How does a small protein hold on to a greasy patch surrounded by charge? This site on shikimate kinase from a Planctomycetota bacterium sets leucines, valines and a phenylalanine beside a rim rich in glutamate, with lysines and arginines mixed in. A binder has to cover the patch while accommodating charged groups that would otherwise sit in water.

Our candidate is a helical, 74-residue minibinder. All structures and outcomes here come from computation, not measurement.

Target sequence: MSVPVLVLVGLRCVGKSTLGRGLARRLGWEFLDLDTELARRTGSNSAGALLAQVGLEEFRDREQEVLFAVLKENPVPRILATGGGVVEREENRVLLKSLPCVWLDTPVDILVARLEQDSVLRPSLTDHGAVQEFEQLHKRRAPWYEQVAGPAVELGGLEPDGALDLLCARVRERFGHFGEQ

Starting binder: MELFDYLRRSDNKEEVAERLFRIVERKSRRQGEAFEEYMRRRARRARSPEEAIFILLDIFIAFGRERRRRRRRR

Co-folded model of the target and the binder:
């Protein structure tokens, strides 16, 4: 019997983990955050700490290794939330395109507001620098998110429950059987 | 190999394997003839498109491990 997986892609702060947990609960599936797995498997405090420690190239190597391991070791139905940069590698995109993927998207100004609410944890991304960073990342990555997942689920400024309802509706529309319990 | 039972968006596991193989091929040319021969040996053992995909994923992992090994020598 095959074991389902549904992958969430999109920029940081868009709500992949929060919405992924909600979706998993509604489906009766497990939830897995790739960045959490990456930190756990490398003995790091966080994916961000690992990135700071080993640099971007090694971080992408380890991210890819964990992505492939998690997909090979798929013992139970699960929602997989990925890091925002998982689409930076061509081979990751080829593999992800072969899976059920959903791209979560939110306007940059909302992403910046969410980041500012977490400023104690991430003080370096404030003011116009954060806006420019998110805009640059969105421009570079949006074609890749669309390539692997199709059109975005536009979350906008919806409250968490409304965003989850929208996500669930789109999953049912695109994949049918994943919406049933 | 339950992952590939959910490739409904791609009905052709051979196509996925072929695309991954072409990426490995490009990257292996930068690694030299010894690595190319390693890949050919691994690929000859594949008995299905699914097995070929798993082998190719392992090859990508090997690329990353070699980069880490080289960085540590510095």
């Amino acid at each position: 019997m095959s074991v389902p997986v549904l992958v969430l892609v999109g920029l940081r702060c868009v709500g992949k983990s929060t919405l992924g947990r909600g979706l998993a609960r509604r489906l009766g599936w497990e939830f897995l955050d790739l960045d959490t797995e990456l930190a756990r498997r490398t003995g790091s405090n966080s994916a961000g700490a690992l990135l700071a420690q080993v640099g971007l190239e090694e971080f992408r190597d380890r991210e890819q290794e964990v992505l492939f391991a998690v997909l090979k070791e798929n013992p139970v139905p699960r929602i997989l939330a990925t890091g925002g940069g998982v689409v930076e590698r061509e081979e990751n995109r080829v593999l992800l395109k072969s899976l059920p993927c959903v791209w979560l998207d939110t306007p940059v100004d909302i992403l910046v507001a969410r980041l500012e609410q977490d400023s104690v944890l991430r003080p370096s991304l404030t003011d116009h620098g954060a806006v420019q960073e998110f805009e640059q990342l969105h421009k570079r990555r949006a074609p890749w998110y669309e390539q692997v997942a199709g059109p975005a689920v536009e979350l906008g400024g919806l409250e968490p429950d409304g965003a989850l309802d929208l996500l669930c509706a789109r999953v049912r529309e695109r994949f049918g059987h994943f919406g049933e319990q | 190999m339950e992952l590939f039972d959910y490739l409904r968006r791609s009905d052709n596991k051979e196509e996925v394997a072929e695309r991954l193989f072409r990426i490995v091929e490009r990257k292996s040319r930068r690694q030299g003839e010894a690595f190319e021969e390693y890949m050919r040996r691994r690929a000859r053992r594949a008995r299905s498109p699914e097995e070929a995909i798993f082998i190719l994923l392992d090859i990508f992992i090997a690329f990353g491990r070699e980069r880490r090994r080289r960085r540590r020598r510095r």

Each trial mutates the running best, initially this starting binder.

## Trial 1: Arg67

Binder Arg67, in helix 4, forms salt bridges with target Glu57 and Asp61, but lies near the similarly charged Arg89. What does Arg67 to His do?

Predicted affinity falls sharply, so arginine stays. No reliable bound structure emerges. Histidine is shorter and mostly neutral, so it probably cannot maintain those bridges.

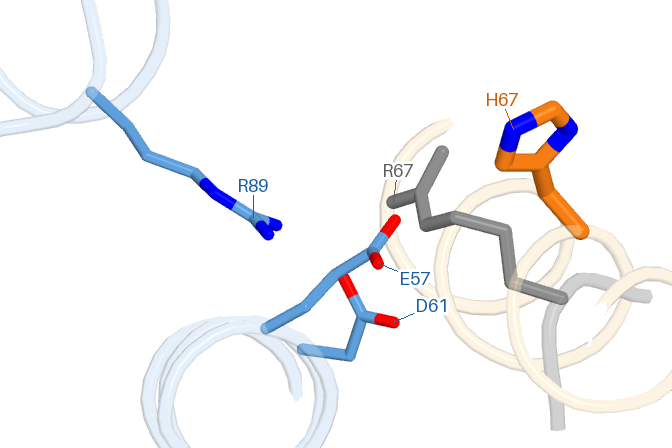
Arg67 to His, overlaid on the earlier pose, with the old side chain gray, the new one orange, and target Glu57, Asp61 and Arg89 blue. Dashes in these pictures mark polar contacts in a single prediction; the discussion ignores those that don't recur across predictions.

## Trial 2: Leu7, Ser10 and Asp11

What about Leu7 to Phe in helix 1, with Ser10 to Leu and Asp11 to Pro in the following loop? Of the original three, only Ser10 has a steady contact, with target Ser98.

The variant outperforms the start in silico and becomes the running best. The binder shifts: Phe7 meets target Leu71 and Leu95, Leu10 rests against Ser98, and Pro11 has no lasting contact. Binder Tyr6 gains contacts too. Better burial of the hydrophobic patch is a plausible cause, though this trial cannot separate the mutations.

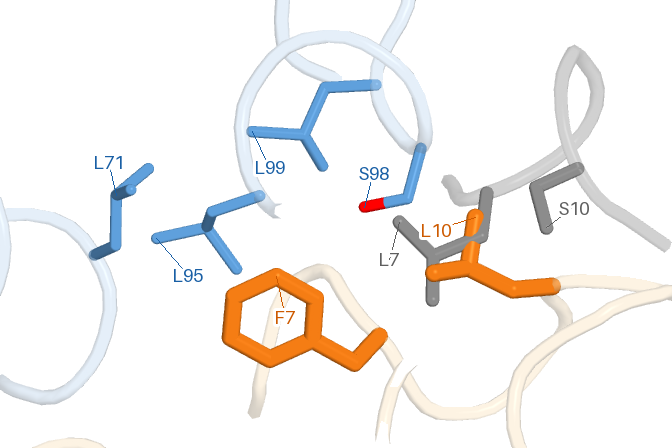
Leu7 to Phe and Ser10 to Leu in the new pose, beside target Leu71, Leu95, Ser98 and Leu99.

## Trial 3: Val24

Val24, in binder helix 2, has no consistent contact with the target. How does Val24 to Ala fare?

It scores above the running best and is carried forward. Alanine makes no steady contact either, so the interface does not explain the gain.

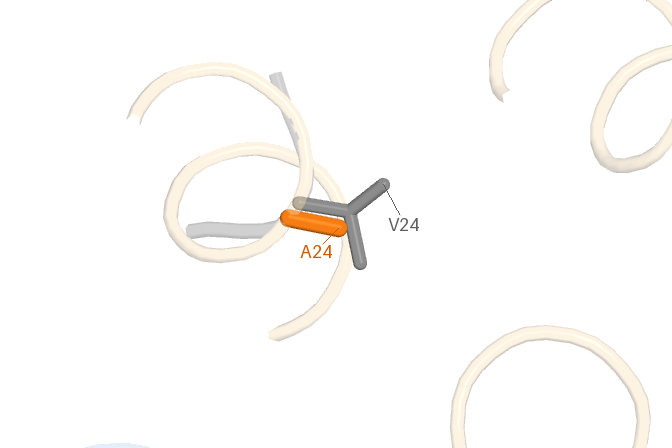
Val24 to Ala, with no target residue close enough to draw.

## Trial 4: Glu2, Arg68 and Arg71

Near the binder's N-terminus, Glu2 grazes target Pro75. In helix 4, Arg68 lies against target Glu58 and Arg62 and pairs with Glu65, while binder Arg71 pairs with target Glu57 and Glu58. What follows from Glu2 to Lys, Arg68 to Thr and Arg71 to Phe?

Predicted affinity falls, and the set is dropped. In a shifted pose, Lys2 and Thr68 only brush the target, and Phe71 finds no steady partner. Losing salt bridges to the acidic rim probably contributes.

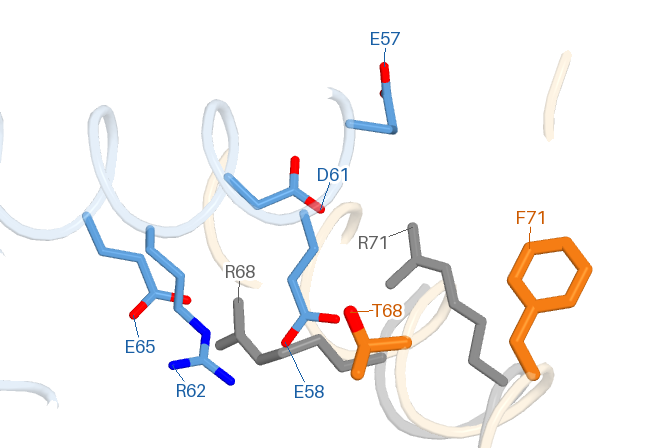
Arg68 to Thr and Arg71 to Phe, with target Glu57, Glu58, Asp61, Arg62 and Glu65.

## Trial 5: Leu20

From helix 2, Leu20 presses against target Glu91 and Val94. What happens with Leu20 to Asp?

The variant scores far below the running best and is discarded. It cannot be placed on the target with confidence. Aspartate likely both removes nonpolar packing and repels Glu91.

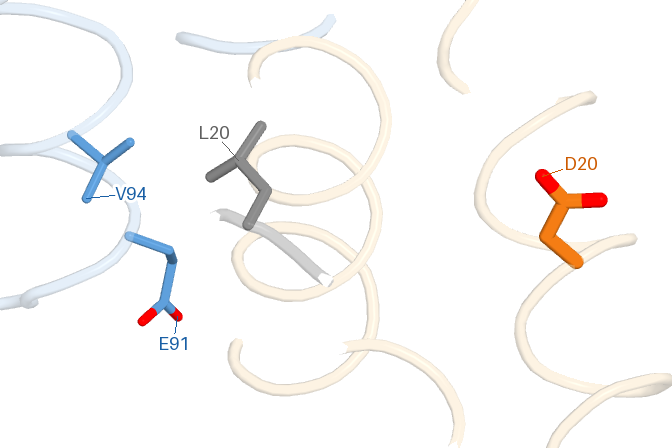
Leu20 to Asp, overlaid on the earlier pose, with target Glu91 and Val94.

## Trial 6: Glu50

Glu50, in binder helix 4, has no regular partner on the target. Does Glu50 to Ala matter?

Predicted affinity is essentially unchanged, and Glu50 stays. Alanine also makes no steady contact. Binder Asp5 and Arg9 lose contacts with target Pro75 and Val3, apparently at little cost.

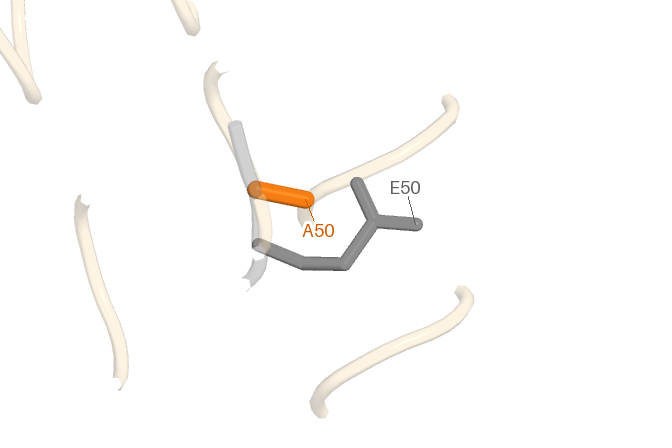
Glu50 to Ala, with no target residue within drawing range.

## Trial 7: Phe7

In the running best, Phe7 sits against target Leu71 and Lys72. What is the effect of Phe7 to Arg?

This version underperforms in silico, so phenylalanine remains. The binder moves, Arg7 makes no stable contact, and neighboring Tyr6 loses some packing. A positive charge probably suits neither the nonpolar leucine nor the lysine.

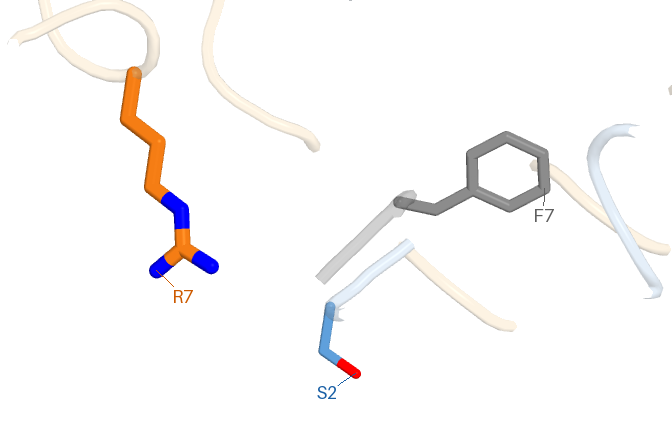
Phe7 to Arg in the new pose, with target Ser2.

## Trial 8: Ile23, Lys27 and Arg67

In helix 2, Ile23 leans on target Glu90 and Glu91, and binder Lys27 forms a salt bridge with the latter. Binder Arg67 still pairs with target Glu57 and Asp61. How do Ile23 to Tyr, Lys27 to Asn and Arg67 to Lys fare together?

Predicted affinity falls steeply, and none is kept. The model finds no convincing way to seat the binder. Tyrosine's bulk, the charge lost at 27 or lysine's shorter reach could each be responsible.

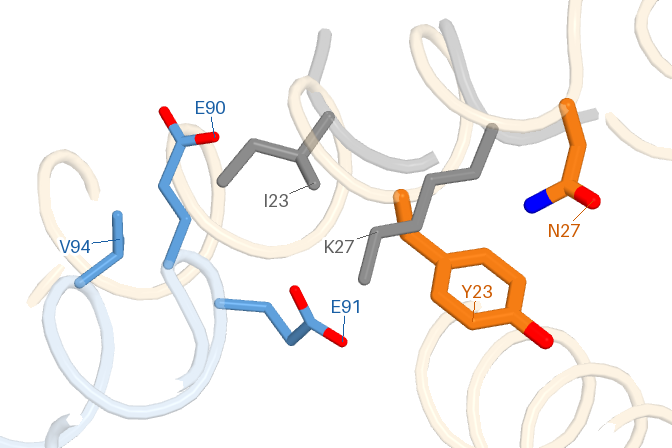
Ile23 to Tyr and Lys27 to Asn, overlaid on the earlier pose, with target Glu90, Glu91 and Val94.

## Trial 9: Asp58, Phe60 and Arg68

Along helix 4, Asp58 pairs with target Lys72, Phe60 covers target Phe68 and Glu91, and Arg68 bridges to target Glu65. What comes of Asp58 to Glu, Phe60 to Trp and Arg68 to Ala?

The combination scores far below the running best and is set aside. The new glutamate only skims target Lys72, tryptophan keeps Glu91 but loses Phe68, and alanine cannot form the bridge. Binder Phe7 and Leu57 also lose packing, so the damage may be shared between patch and rim.

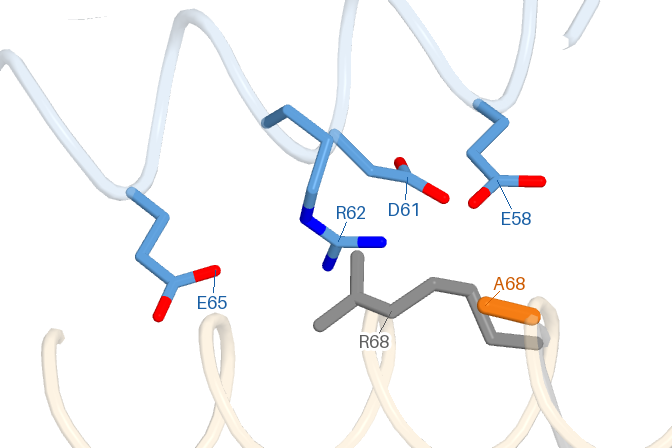
Arg68 to Ala, with target Glu58, Asp61, Arg62 and Glu65.

## Trial 10: Arg9

Arg9, in helix 1, touches target Val3 and Pro4. What does Arg9 to Leu change?

The two designs score about level, and Arg9 is retained. Leucine still reaches Val3, suggesting that this contact does not need a charge.

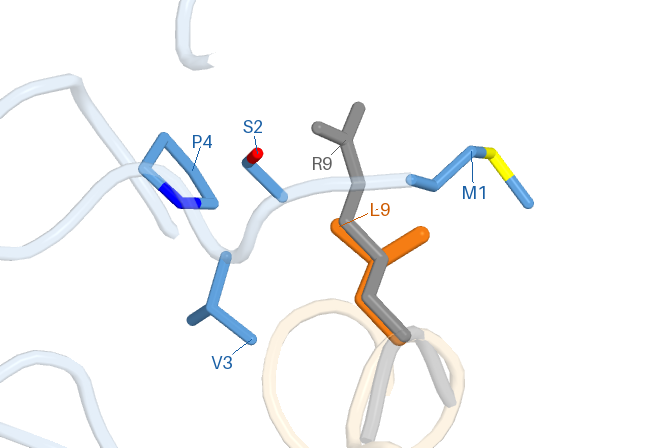
Arg9 to Leu, with target Met1, Ser2, Val3 and Pro4.

## Trial 11: Leu10

The binder's loop residue Leu10 rests on target Ser98. How does Leu10 to Asn compare?

It scores below the running best, so leucine stays. Asn10 holds no steady contact, the pose shifts, and binder Tyr6 leaves target Val3 and Pro4. Leucine's nonpolar bulk may help seat this end of the binder.

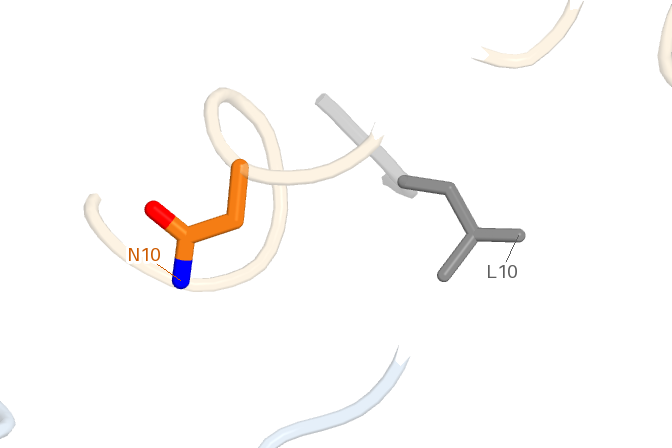
Leu10 to Asn in the new pose, with no target residue near enough to show.

## Trial 12: Phe54

Phe54, in helix 4, lies against target Lys72. Where does Phe54 to Met lead?

Predicted affinity rises, making this the running best. Met54 keeps the Lys72 contact, while the binder's N-terminal region trades some contacts for others: Leu3 reaches target Leu71, and Tyr6 hydrogen-bonds to the backbone of target Ser98. Flexible methionine may allow that adjustment, though its own contact does not explain the gain.

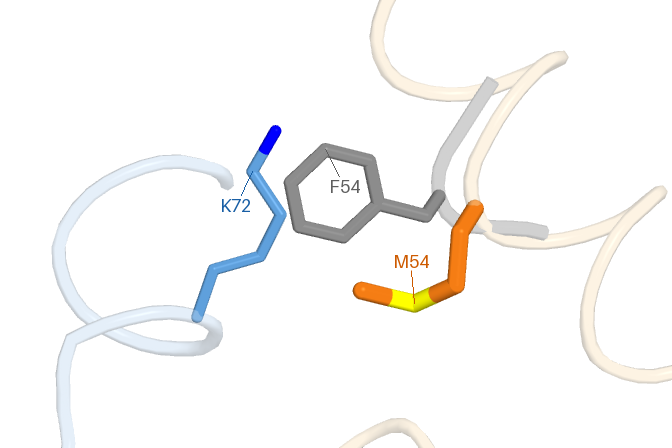
Phe54 to Met, with target Lys72.

## Trial 13: Met1, Phe60 and Arg68

At the binder's tip, Met1 touches target Ser2. Phe60 still covers target Phe68 and Glu91, and Arg68 pairs with target Glu65. What about Met1 to Phe, Phe60 to Ala and Arg68 to Phe?

The trio underperforms badly in silico and is dropped. Phe1 nestles among target Pro4, Val5, Pro75 and Leu99, but Ala60 misses target Phe68, and the bridge to Glu65 disappears. The added packing apparently cannot offset the losses along helix 4.

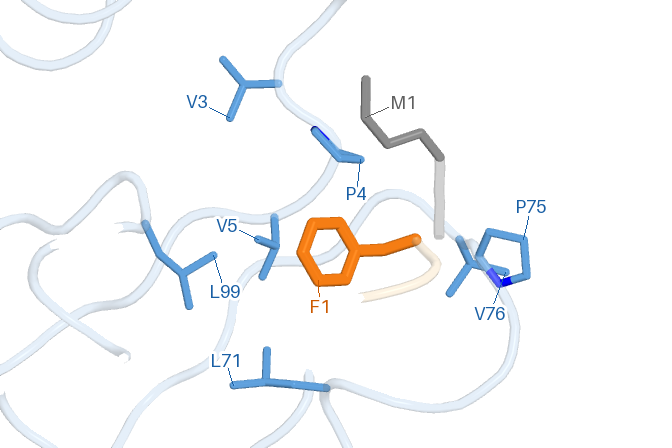
Met1 to Phe, with target residues including Pro4, Val5, Pro75 and Leu99.

## Trial 14: Phe7

Binder Phe7 now contacts target Leu95. What does Phe7 to Asn do?

Predicted affinity falls a long way, and phenylalanine is kept. Asn7 has no lasting contact, the binder shifts, and Tyr6 loses its hydrogen bond to target Ser98. Together with the arginine result, this suggests that position 7 needs a hydrophobic side chain.

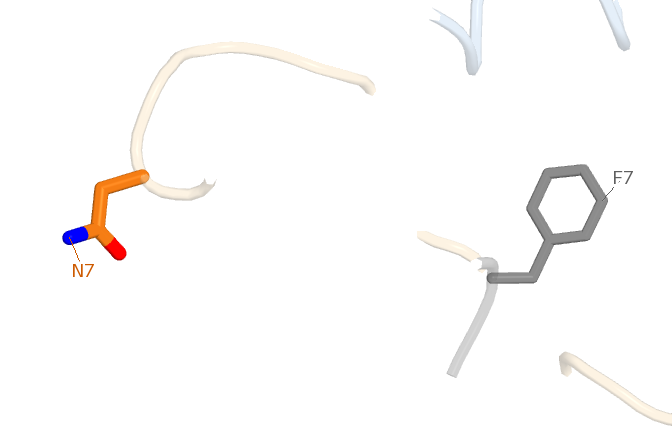
Phe7 to Asn in the new pose, with no target residue close enough to appear.

## Trial 15: Leu10, Pro11 and Ala34

Binder Leu10 now only grazes target Ser98, while Pro11 and helix 3's Ala34 lack steady contacts. What results from Leu10 to Ser, Pro11 to Glu and Ala34 to Pro?

The variant scores far below the running best, which stands. Ser10 loses touch with target Ser98, Glu11 takes up that contact, and binder Tyr6 loses its hydrogen bond there. The loop may be looser, or proline may disrupt helix 3; this trial cannot say which.

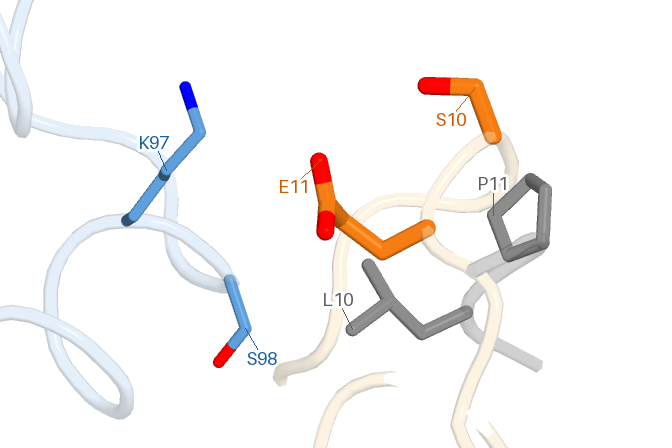
Pro11 to Glu and Leu10 to Ser in the new pose, with target Lys97 and Ser98.

## What this target wants

The best design, from trial 12, scores far above the start and has a confidently predicted interface. It carries Leu7 to Phe, Ser10 to Leu, Asp11 to Pro, Val24 to Ala and Phe54 to Met.

Final binder: MELFDYFRRLPNKEEVAERLFRIAERKSRRQGEAFEEYMRRRARRARSPEEAIMILLDIFIAFGRERRRRRRRR

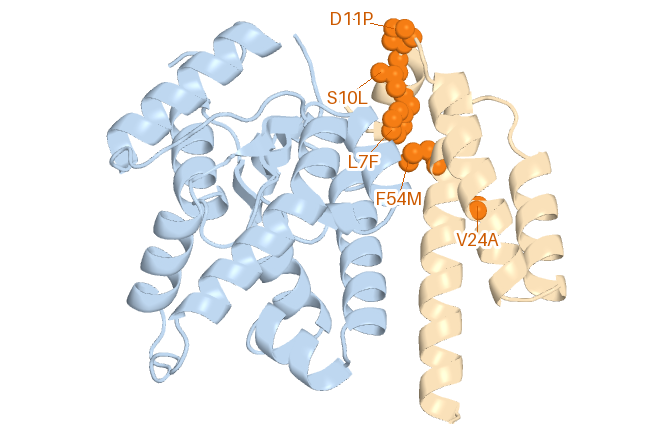
The final complex, with the target pale blue, the binder pale orange and the mutated side chains as orange spheres.

The predictions favor hydrophobic cover for the patch: binder Phe7 on target Leu95, Leu20 on target Val94, and Leu57, Phe60 and Ile61 around target Phe68. Single mutations support positions 7 and 20, whereas Phe60 changes only in combinations and the other two are untested. The predictions also prefer leucine to asparagine at 10 and, for less evident reasons, alanine at 24 and methionine at 54.

At the rim, they favor complementary charges: binder Arg67, Arg68 and Arg71 facing target Glu58, Asp61 and Glu65, Lys27 facing target Glu91, and Asp58 facing target Lys72. Of these, only Arg67 is tested alone. Positions 9 and 50 tolerate the substitutions tried. To preserve predicted affinity, avoid polar or charged side chains at 7 and 20, and be wary of trading the arginines that meet the acidic rim for neutral residues.